Biochemist: The target is the phage major capsid protein from Lachnospiraceae, possibly just one domain of it: MSTVLELMEKRKKAWETAKAFLDSRRGSDGLISAEDNATYERMEADVVALGKEIERLQRQAAIDAELTKATSEPIKDKPGMKPGDNAHVW

The starting binder is a nanobody, numbered sequentially along its chain: EVKLVESGGGLVQPGGSLRLSCAASGSISDFYFIGWYRQTPGKQRDLVADISFAGSLDYGDSVKGRFTISRDNTKNTVYLQMNSLKPEDTAVYYCYGLNFKAPDYWGQGTQVTVSS

In silico complex, binder last:
Amino acid sequence: MSTVLELMEKRKKAWETAKAFLDSRRGSDGLISAEDNATYERMEADVVALGKEIERLQRQAAIDAELTKATSEPIKDKPGMKPGDNAHVW
Amino acid sequence: EVKLVESGGGLVQPGGSLRLSCAASGSISDFYFIGWYRQTPGKQRDLVADISFAGSLDYGDSVKGRFTISRDNTKNTVYLQMNSLKPEDTAVYYCYGLNFKAPDYWGQGTQVTVSS
């Protein structure tokens, strides 16, 4: 949980930096150099990689929760339950 | 204000090892990229290795497999472990950092000499 939060914060900061870098390196013609573009692409790759790790950790947590989830007492062993029991008004 | 200070350079025989250190006066977490470039007289500075804020690594082709960059945030230091050194590795090695807000920061350089 805290590791996922830390990665989310890192990813947000990496993306904000990539955008700021791109804006700061645009010339008067609106273009950036090949060298600056390579730097930007590396920052973007960081954002993608962090996203993949976040998704993996979230998926692992969901699987762990399903496999260790304490089941509520099953009502399938209570022979008095009828369809529509929650139709009681008041 | 941020300064980058290199140490660990020196004279070593071919096949030997050195470990360079780069200490930041601020925090190394203030840099998006931090790492090492090297320069021989009359040539442009070449990337040796760097590590990004996200932990991604880049190495110059001529040092892959021989050099390893690492970061220790608790010591506020970046390290370059240089193994299997060759005469071609002789250069001034500069610590380099790209801040999140640009500008670039350069250390003063440390001489590495590989000679029999």

Structural biologist: Nothing here is measured; all structures and effects on binding are computed predictions.

Biochemist: In the first trial, does binding get worse or better with the binder mutations S52K and A54K?

Structural biologist: Far worse, the prediction says. In the starting binder, S52 hydrogen-bonds to target D46, and A54 rests against target D46 and L50. With lysines at these CDR2 positions, no reliable binding pose emerges. Lysine might seem a natural partner for aspartate, but there may be too little room for such long side chains. Neither mutation can be blamed individually.

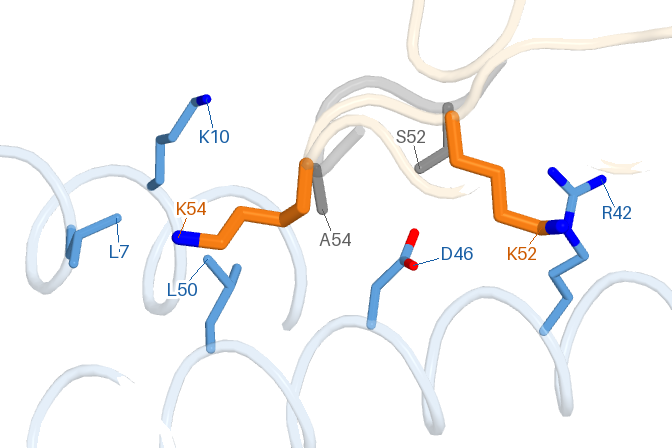
Binder mutations S52K and A54K laid onto the starting pose, with old side chains gray, new ones orange, and target residues, including K10, D46 and L50, blue. Each close-up shows one of several predicted models, with close polar atoms joined by dashes; the text counts only contacts that most of the models share.

Biochemist: Does A54E outperform the parent, meaning the best design so far?

Structural biologist: No, it is predicted to underperform badly, so the starting design remains the parent. The complex becomes uncertain once alanine's methyl group is replaced by glutamate. A negative charge would plausibly repel target D46 and sit poorly against the hydrophobic target L50.

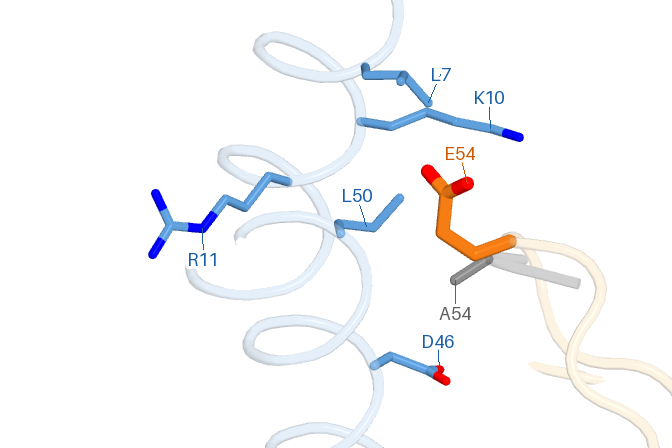
Binder mutation A54E laid onto the parent's pose, with target K10, R11, D46 and L50.

Biochemist: Is binding lower or higher after D50I?

Structural biologist: Much lower, as modelled. Binder D50, in CDR2, forms a salt bridge with target R42. Isoleucine cannot pair with a charge, and the variant has no convincing placement on the target. I infer that this salt bridge helps anchor the binder.

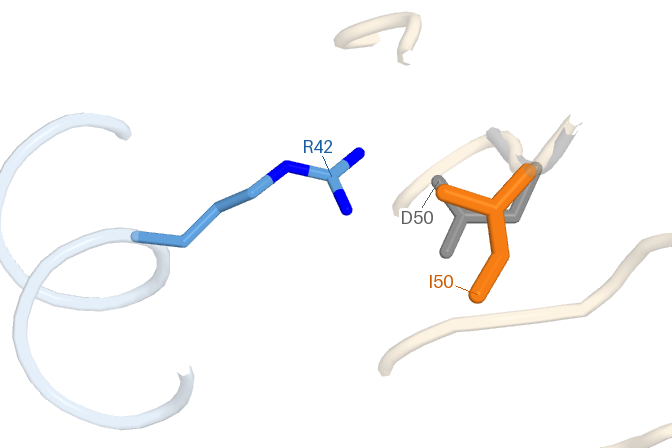
Binder mutation D50I superimposed on the parent's pose, with target R42.

Biochemist: Hypothetically, would F33D with D50Y make this a worse binder or a better one?

Structural biologist: A far worse one, by prediction. Binder F33, in CDR1, lies against target R42 and M43, while binder D50 pairs with that same arginine. The double mutation removes both an aromatic surface and the existing salt bridge, and leaves no dependable pose. Losing D50 might suffice, given D50I, but this trial cannot separate the effects.

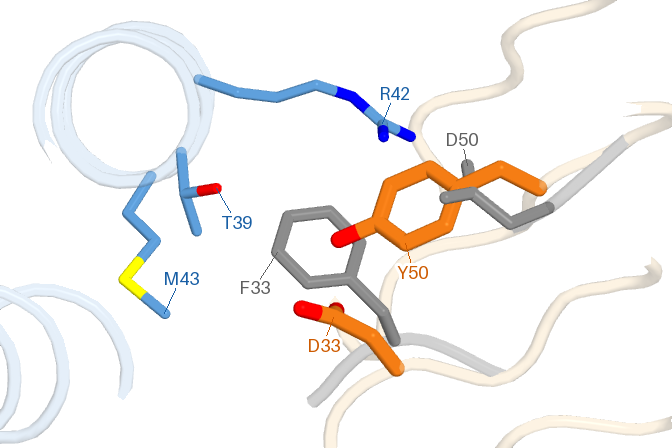
Binder mutations F33D and D50Y laid onto the parent's pose, with target T39, R42 and M43.

Biochemist: Briefly: F53N and binding?

Structural biologist: It is predicted to impair it. The ring of binder F53, in CDR2, leans on target K10 and K13, whereas the asparagine variant cannot be placed with confidence. Lysines have long hydrocarbon stems beneath their charged tips, and a small polar amide probably covers those poorly.

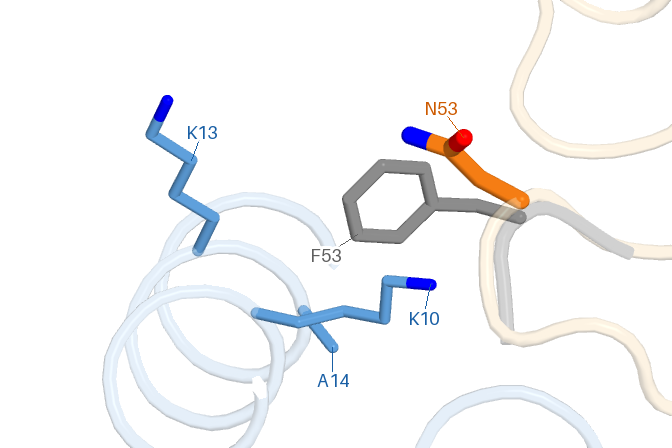
Binder mutation F53N, with target K10, K13 and A14.

Biochemist: Does binding get worse or better with S29Y, S56E and L57Y together?

Structural biologist: Far worse is the expectation. In the parent, S56 hydrogen-bonds to target D46, L57 only grazes target R42, and S29 makes no consistent contact. The variant's pose is unresolved. Putting a glutamate beside the target's aspartate is the obvious suspect, although either tyrosine could contribute.

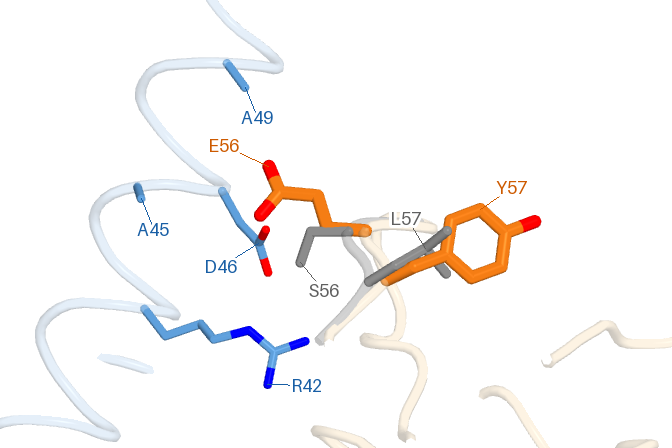
Binder mutations S56E and L57Y superimposed on the parent's pose, with target R42, A45, D46 and A49.

Biochemist: Does the variant with S52K, D58I and A102R outperform the parent?

Structural biologist: No, its computed binding falls far short, with no trustworthy pose. It gives up binder S52, which hydrogen-bonds to target D46, and binder D58, which lies against target R42 and forms a salt bridge with it. Binder A102, in CDR3, has no steady partner in the parent. Disturbing two polar contacts could explain the loss, but the share of each mutation is unknown.

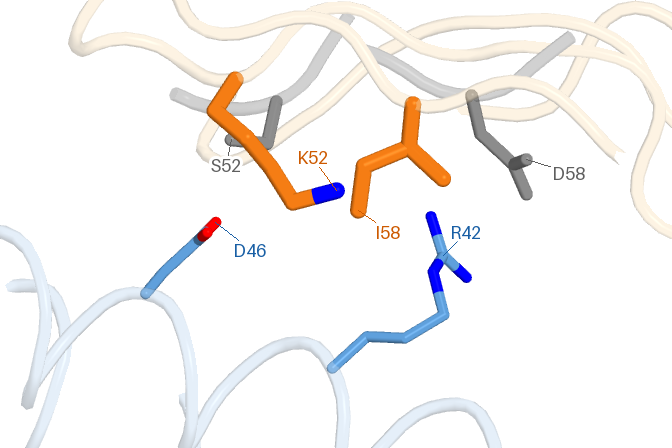
Binder mutations S52K and D58I, with target R42 and D46.

Biochemist: Is binding lower or higher after F53V?

Structural biologist: Neither; it is predicted to be essentially the same, and the parent keeps F53. Valine still touches target K10, though it no longer reaches target K13. Set beside F53N, this suggests that nonpolar character matters more here than an aromatic ring.

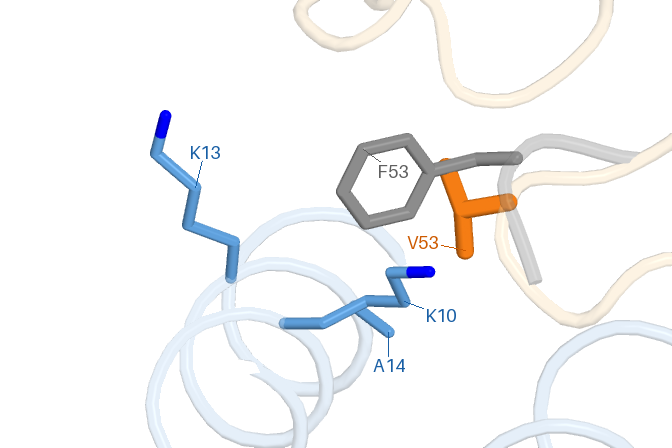
Binder mutation F53V, with target K10, K13 and A14.

Biochemist: Would Y32S make the binder worse or better?

Structural biologist: Much worse, according to the prediction. Binder Y32, in CDR1, does two jobs: it nestles against target A14, T17 and M43, and it hydrogen-bonds to target D46. With serine, no clear binding mode appears. Serine retains a hydroxyl, but presumably has neither the bulk to fill that space nor the reach to make the bond.

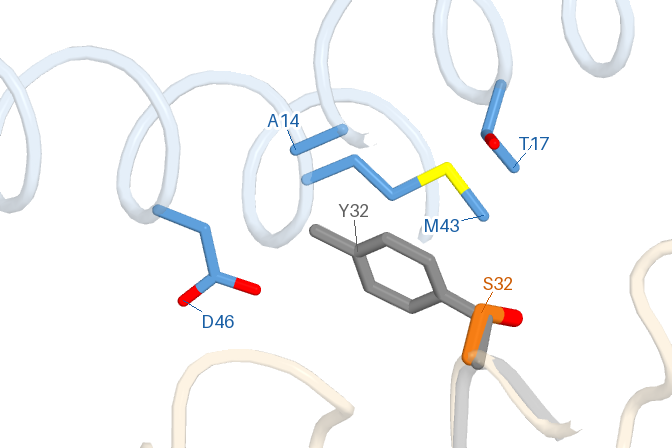
Binder mutation Y32S laid onto the parent's pose, with target A14, T17, M43 and D46.

Biochemist: Briefly: what do S29A, Y32V and S56D do to binding?

Structural biologist: They severely impair predicted binding and leave the pose uncertain. Valine cannot reproduce the hydrogen bond from binder Y32 to target D46, and S56D swaps another partner of that aspartate for a like charge. Either could be responsible. Binder S29 has no regular contact to lose, though its mutation is not tested alone.

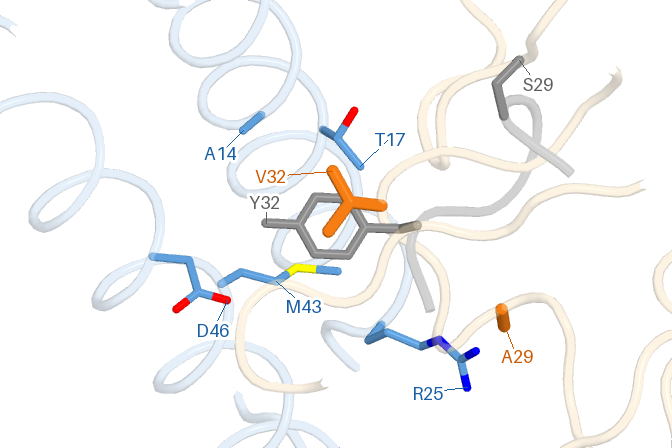
Binder mutations Y32V and S29A, with target A14, T17, R25, M43 and D46.

Biochemist: Does binding get worse or better with A54V?

Structural biologist: Better, as predicted by the model, and this variant becomes the parent. Valine touches target D46 and L50 just as alanine does. Elsewhere, binder F53 gains contact with target A14, and binder D104 forms a salt bridge with target R25. A modestly larger nonpolar group probably fits more snugly, without the charge or length of glutamate or lysine.

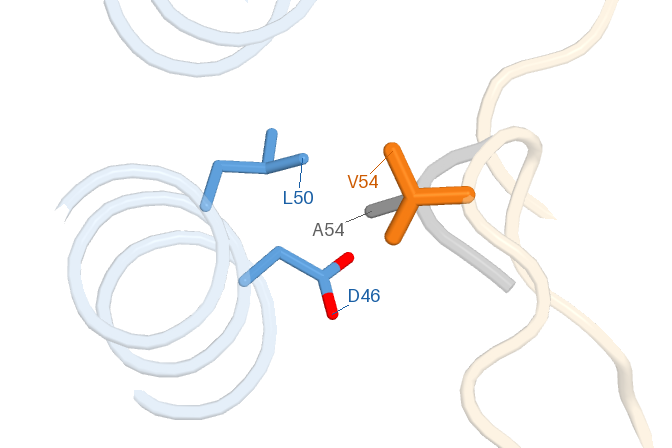
Binder mutation A54V, with target D46 and L50.

Biochemist: Does adding S52L and S56R outperform this new parent?

Structural biologist: No, it is expected to underperform by a wide margin. Both binder serines hydrogen-bond to target D46, and without them no credible pose is found. Leucine's side chain cannot make that bond. Arginine could in principle, but may be too long for a spot that serine fits. Their separate effects remain unknown.

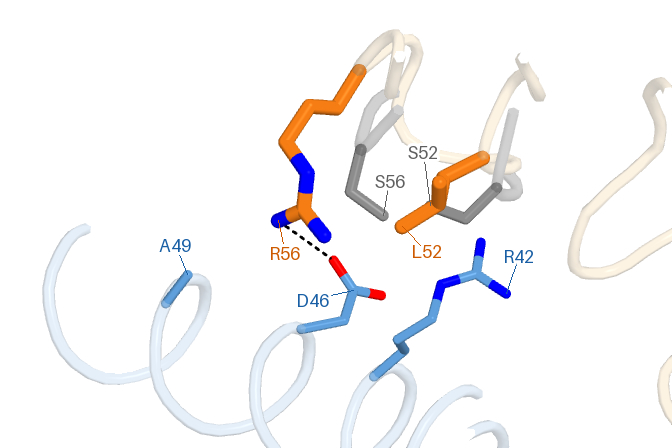
Binder mutations S52L and S56R, with target R42, D46 and A49.

Biochemist: Is binding lower or higher after F33Y?

Structural biologist: Far lower in the prediction. In the current parent, F33 sits against target T39, R42 and M43, and one added hydroxyl is enough to put the whole pose in doubt. The ring may be so tightly enclosed that the hydroxyl clashes or is buried without a partner.

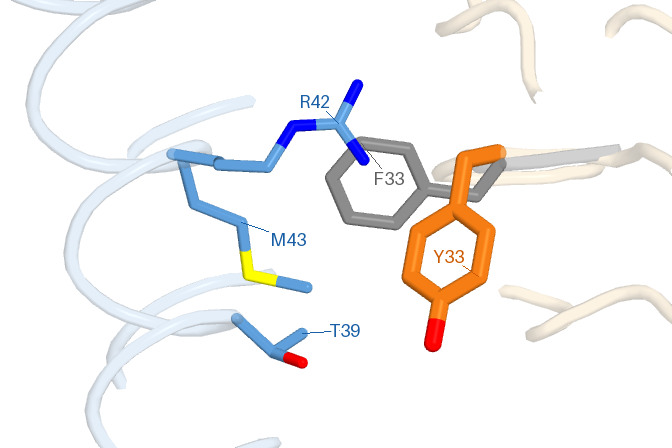
Binder mutation F33Y superimposed on the parent's pose, with target T39, R42 and M43.

Biochemist: Hypothetically, would F33G make binding worse or better?

Structural biologist: Far worse, as computed, and again without a reliable pose. Glycine offers no side chain to target T39, R42 and M43, so it probably leaves a cavity and may loosen the backbone. Together with F33Y, this points to a site closely matched to phenylalanine.

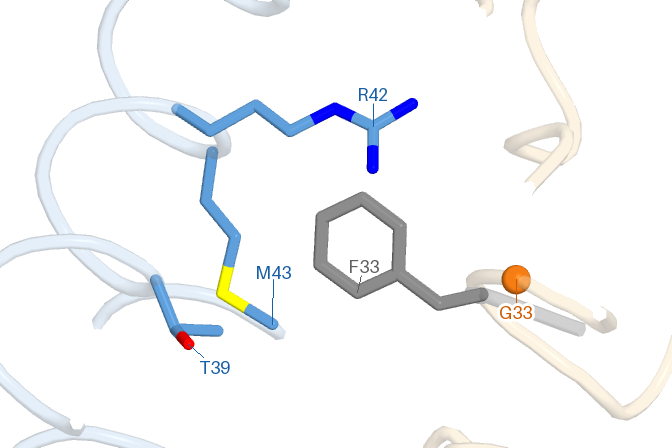
Binder mutation F33G, with target T39, R42 and M43.

Biochemist: Briefly: F33Y, F100L and D104T, and their effect on binding?

Structural biologist: A large predicted impairment, with no well-defined complex. Besides altering F33, this trial changes the binder's CDR3, where F100 rests on target K13 and T17 and D104 pairs with target R25. Since F33Y alone is already so damaging, it tells us little about the other two mutations.

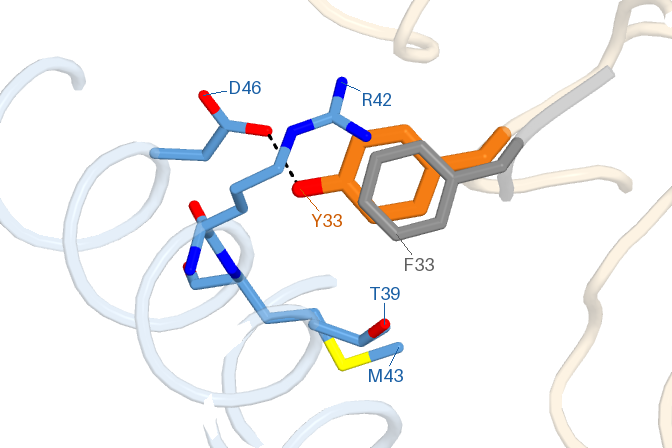
Binder mutation F33Y, with target T39, R42, M43 and D46.

Biochemist: Does binding get worse or better with G55D, L57T and D58Y?

Structural biologist: Better, the prediction says, so all three join A54V in the parent. Binder position 58 loses its salt bridge to target R42, but the tyrosine still lies against that arginine. Binder T57 loses leucine's glancing contact with it, and position 55 has no stable contact before or after. Aromatic rings often pair well with arginine, which may explain the gain while binder D50 supplies the countercharge. Still, no variant isolates D58Y.

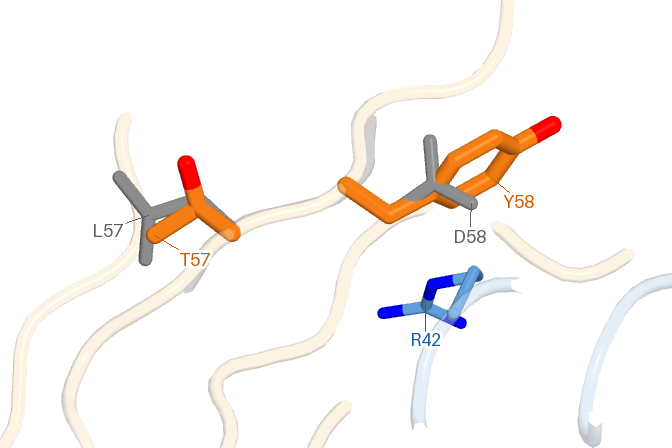
Binder mutations D58Y and L57T, with target R42.

Biochemist: Does S52N outperform that parent?

Structural biologist: No, they are predicted to perform alike, so S52 stays. Asparagine preserves the hydrogen bond to target D46. Binder F100 gains a backbone hydrogen bond to target T17, and binder A102 meets target A20. However, binder F53 lets go of target K13, and binder V54 of target D46 and L50. The gains in CDR3 seem to offset the losses in CDR2.

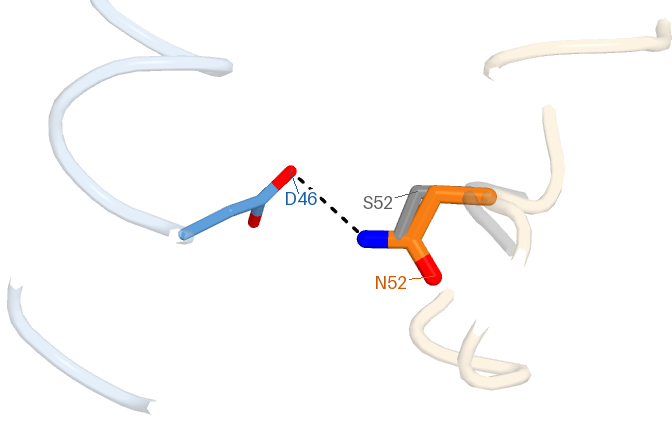
Binder mutation S52N, with target D46.

Biochemist: Is binding lower or higher after K101R and P103R?

Structural biologist: Higher, as modelled, and both are carried forward. Neither CDR3 position touches the target consistently, before or after, so their own contacts do not explain the result. Neighbouring binder F100 does gain a backbone hydrogen bond to target T17. Replacing proline might let the loop settle differently, but the credit cannot be divided between the mutations.

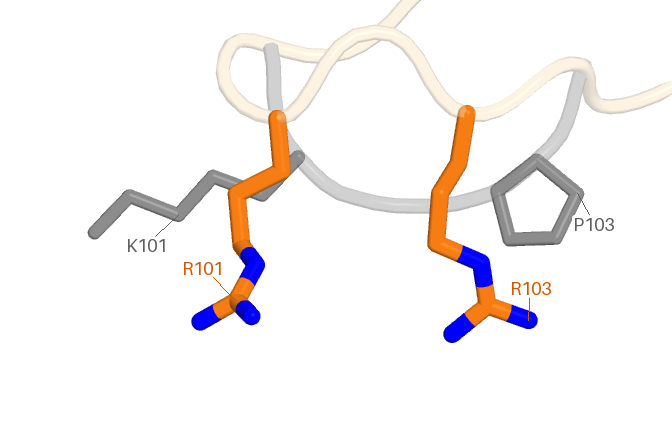
Binder mutations K101R and P103R, with no target residue close enough to be drawn.

Biochemist: Which design is best overall?

Structural biologist: The one carrying A54V, G55D, L57T, D58Y, K101R and P103R. Its interface is confidently modelled, and it is predicted to bind far better than the starting design.

Its sequence is: EVKLVESGGGLVQPGGSLRLSCAASGSISDFYFIGWYRQTPGKQRDLVADISFVDSTYYGDSVKGRFTISRDNTKNTVYLQMNSLKPEDTAVYYCYGLNFRARDYWGQGTQVTVSS

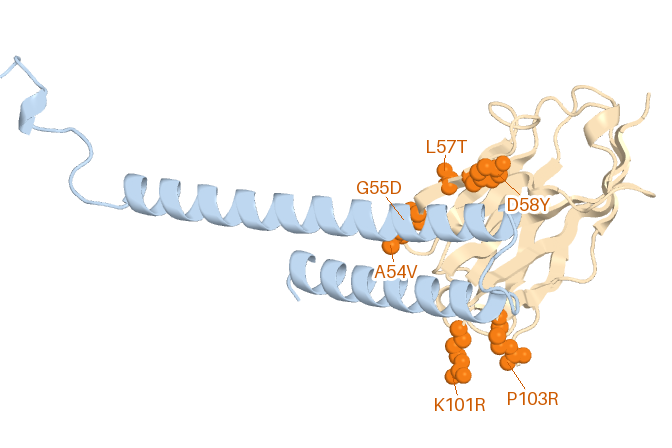
The whole final complex, with the target pale blue, the binder pale orange, and side chains that differ from the start as orange spheres.

Biochemist: What does this target want from a binder?

Structural biologist: The predictions favor close packing against its helices, organized around target D46 and R42. Target D46 takes hydrogen bonds from binder Y32, S52 and S56, so keep tyrosine at 32 and small, neutral hydrogen-bonding groups at the other two; asparagine is tolerated at 52. Target R42 is best served by aspartate at binder position 50 and phenylalanine at 33, with tyrosine at 58 as part of a favorable combination.

Nonpolar side chains are favored nearby: phenylalanine or valine at binder position 53, against target K10, and valine at 54, against target K10, D46 and L50. CDR3 completes the final interface, with binder L98 on target F21, binder F100 on target K13 and T17, binder A102 on target A20 and F21, and binder D104 paired with target R25. None of those is tested alone, and the arginines at binder positions 101 and 103 appear to help indirectly, as a pair.

In the binder, the predictions argue against shrinking Y32, removing the F33 ring or adding a hydroxyl to it, losing the charge of D50, or placing asparagine at 53 or a charge at 54. They also disfavor lysine or leucine at 52 and either charge at 56, though that evidence comes only from combined mutations.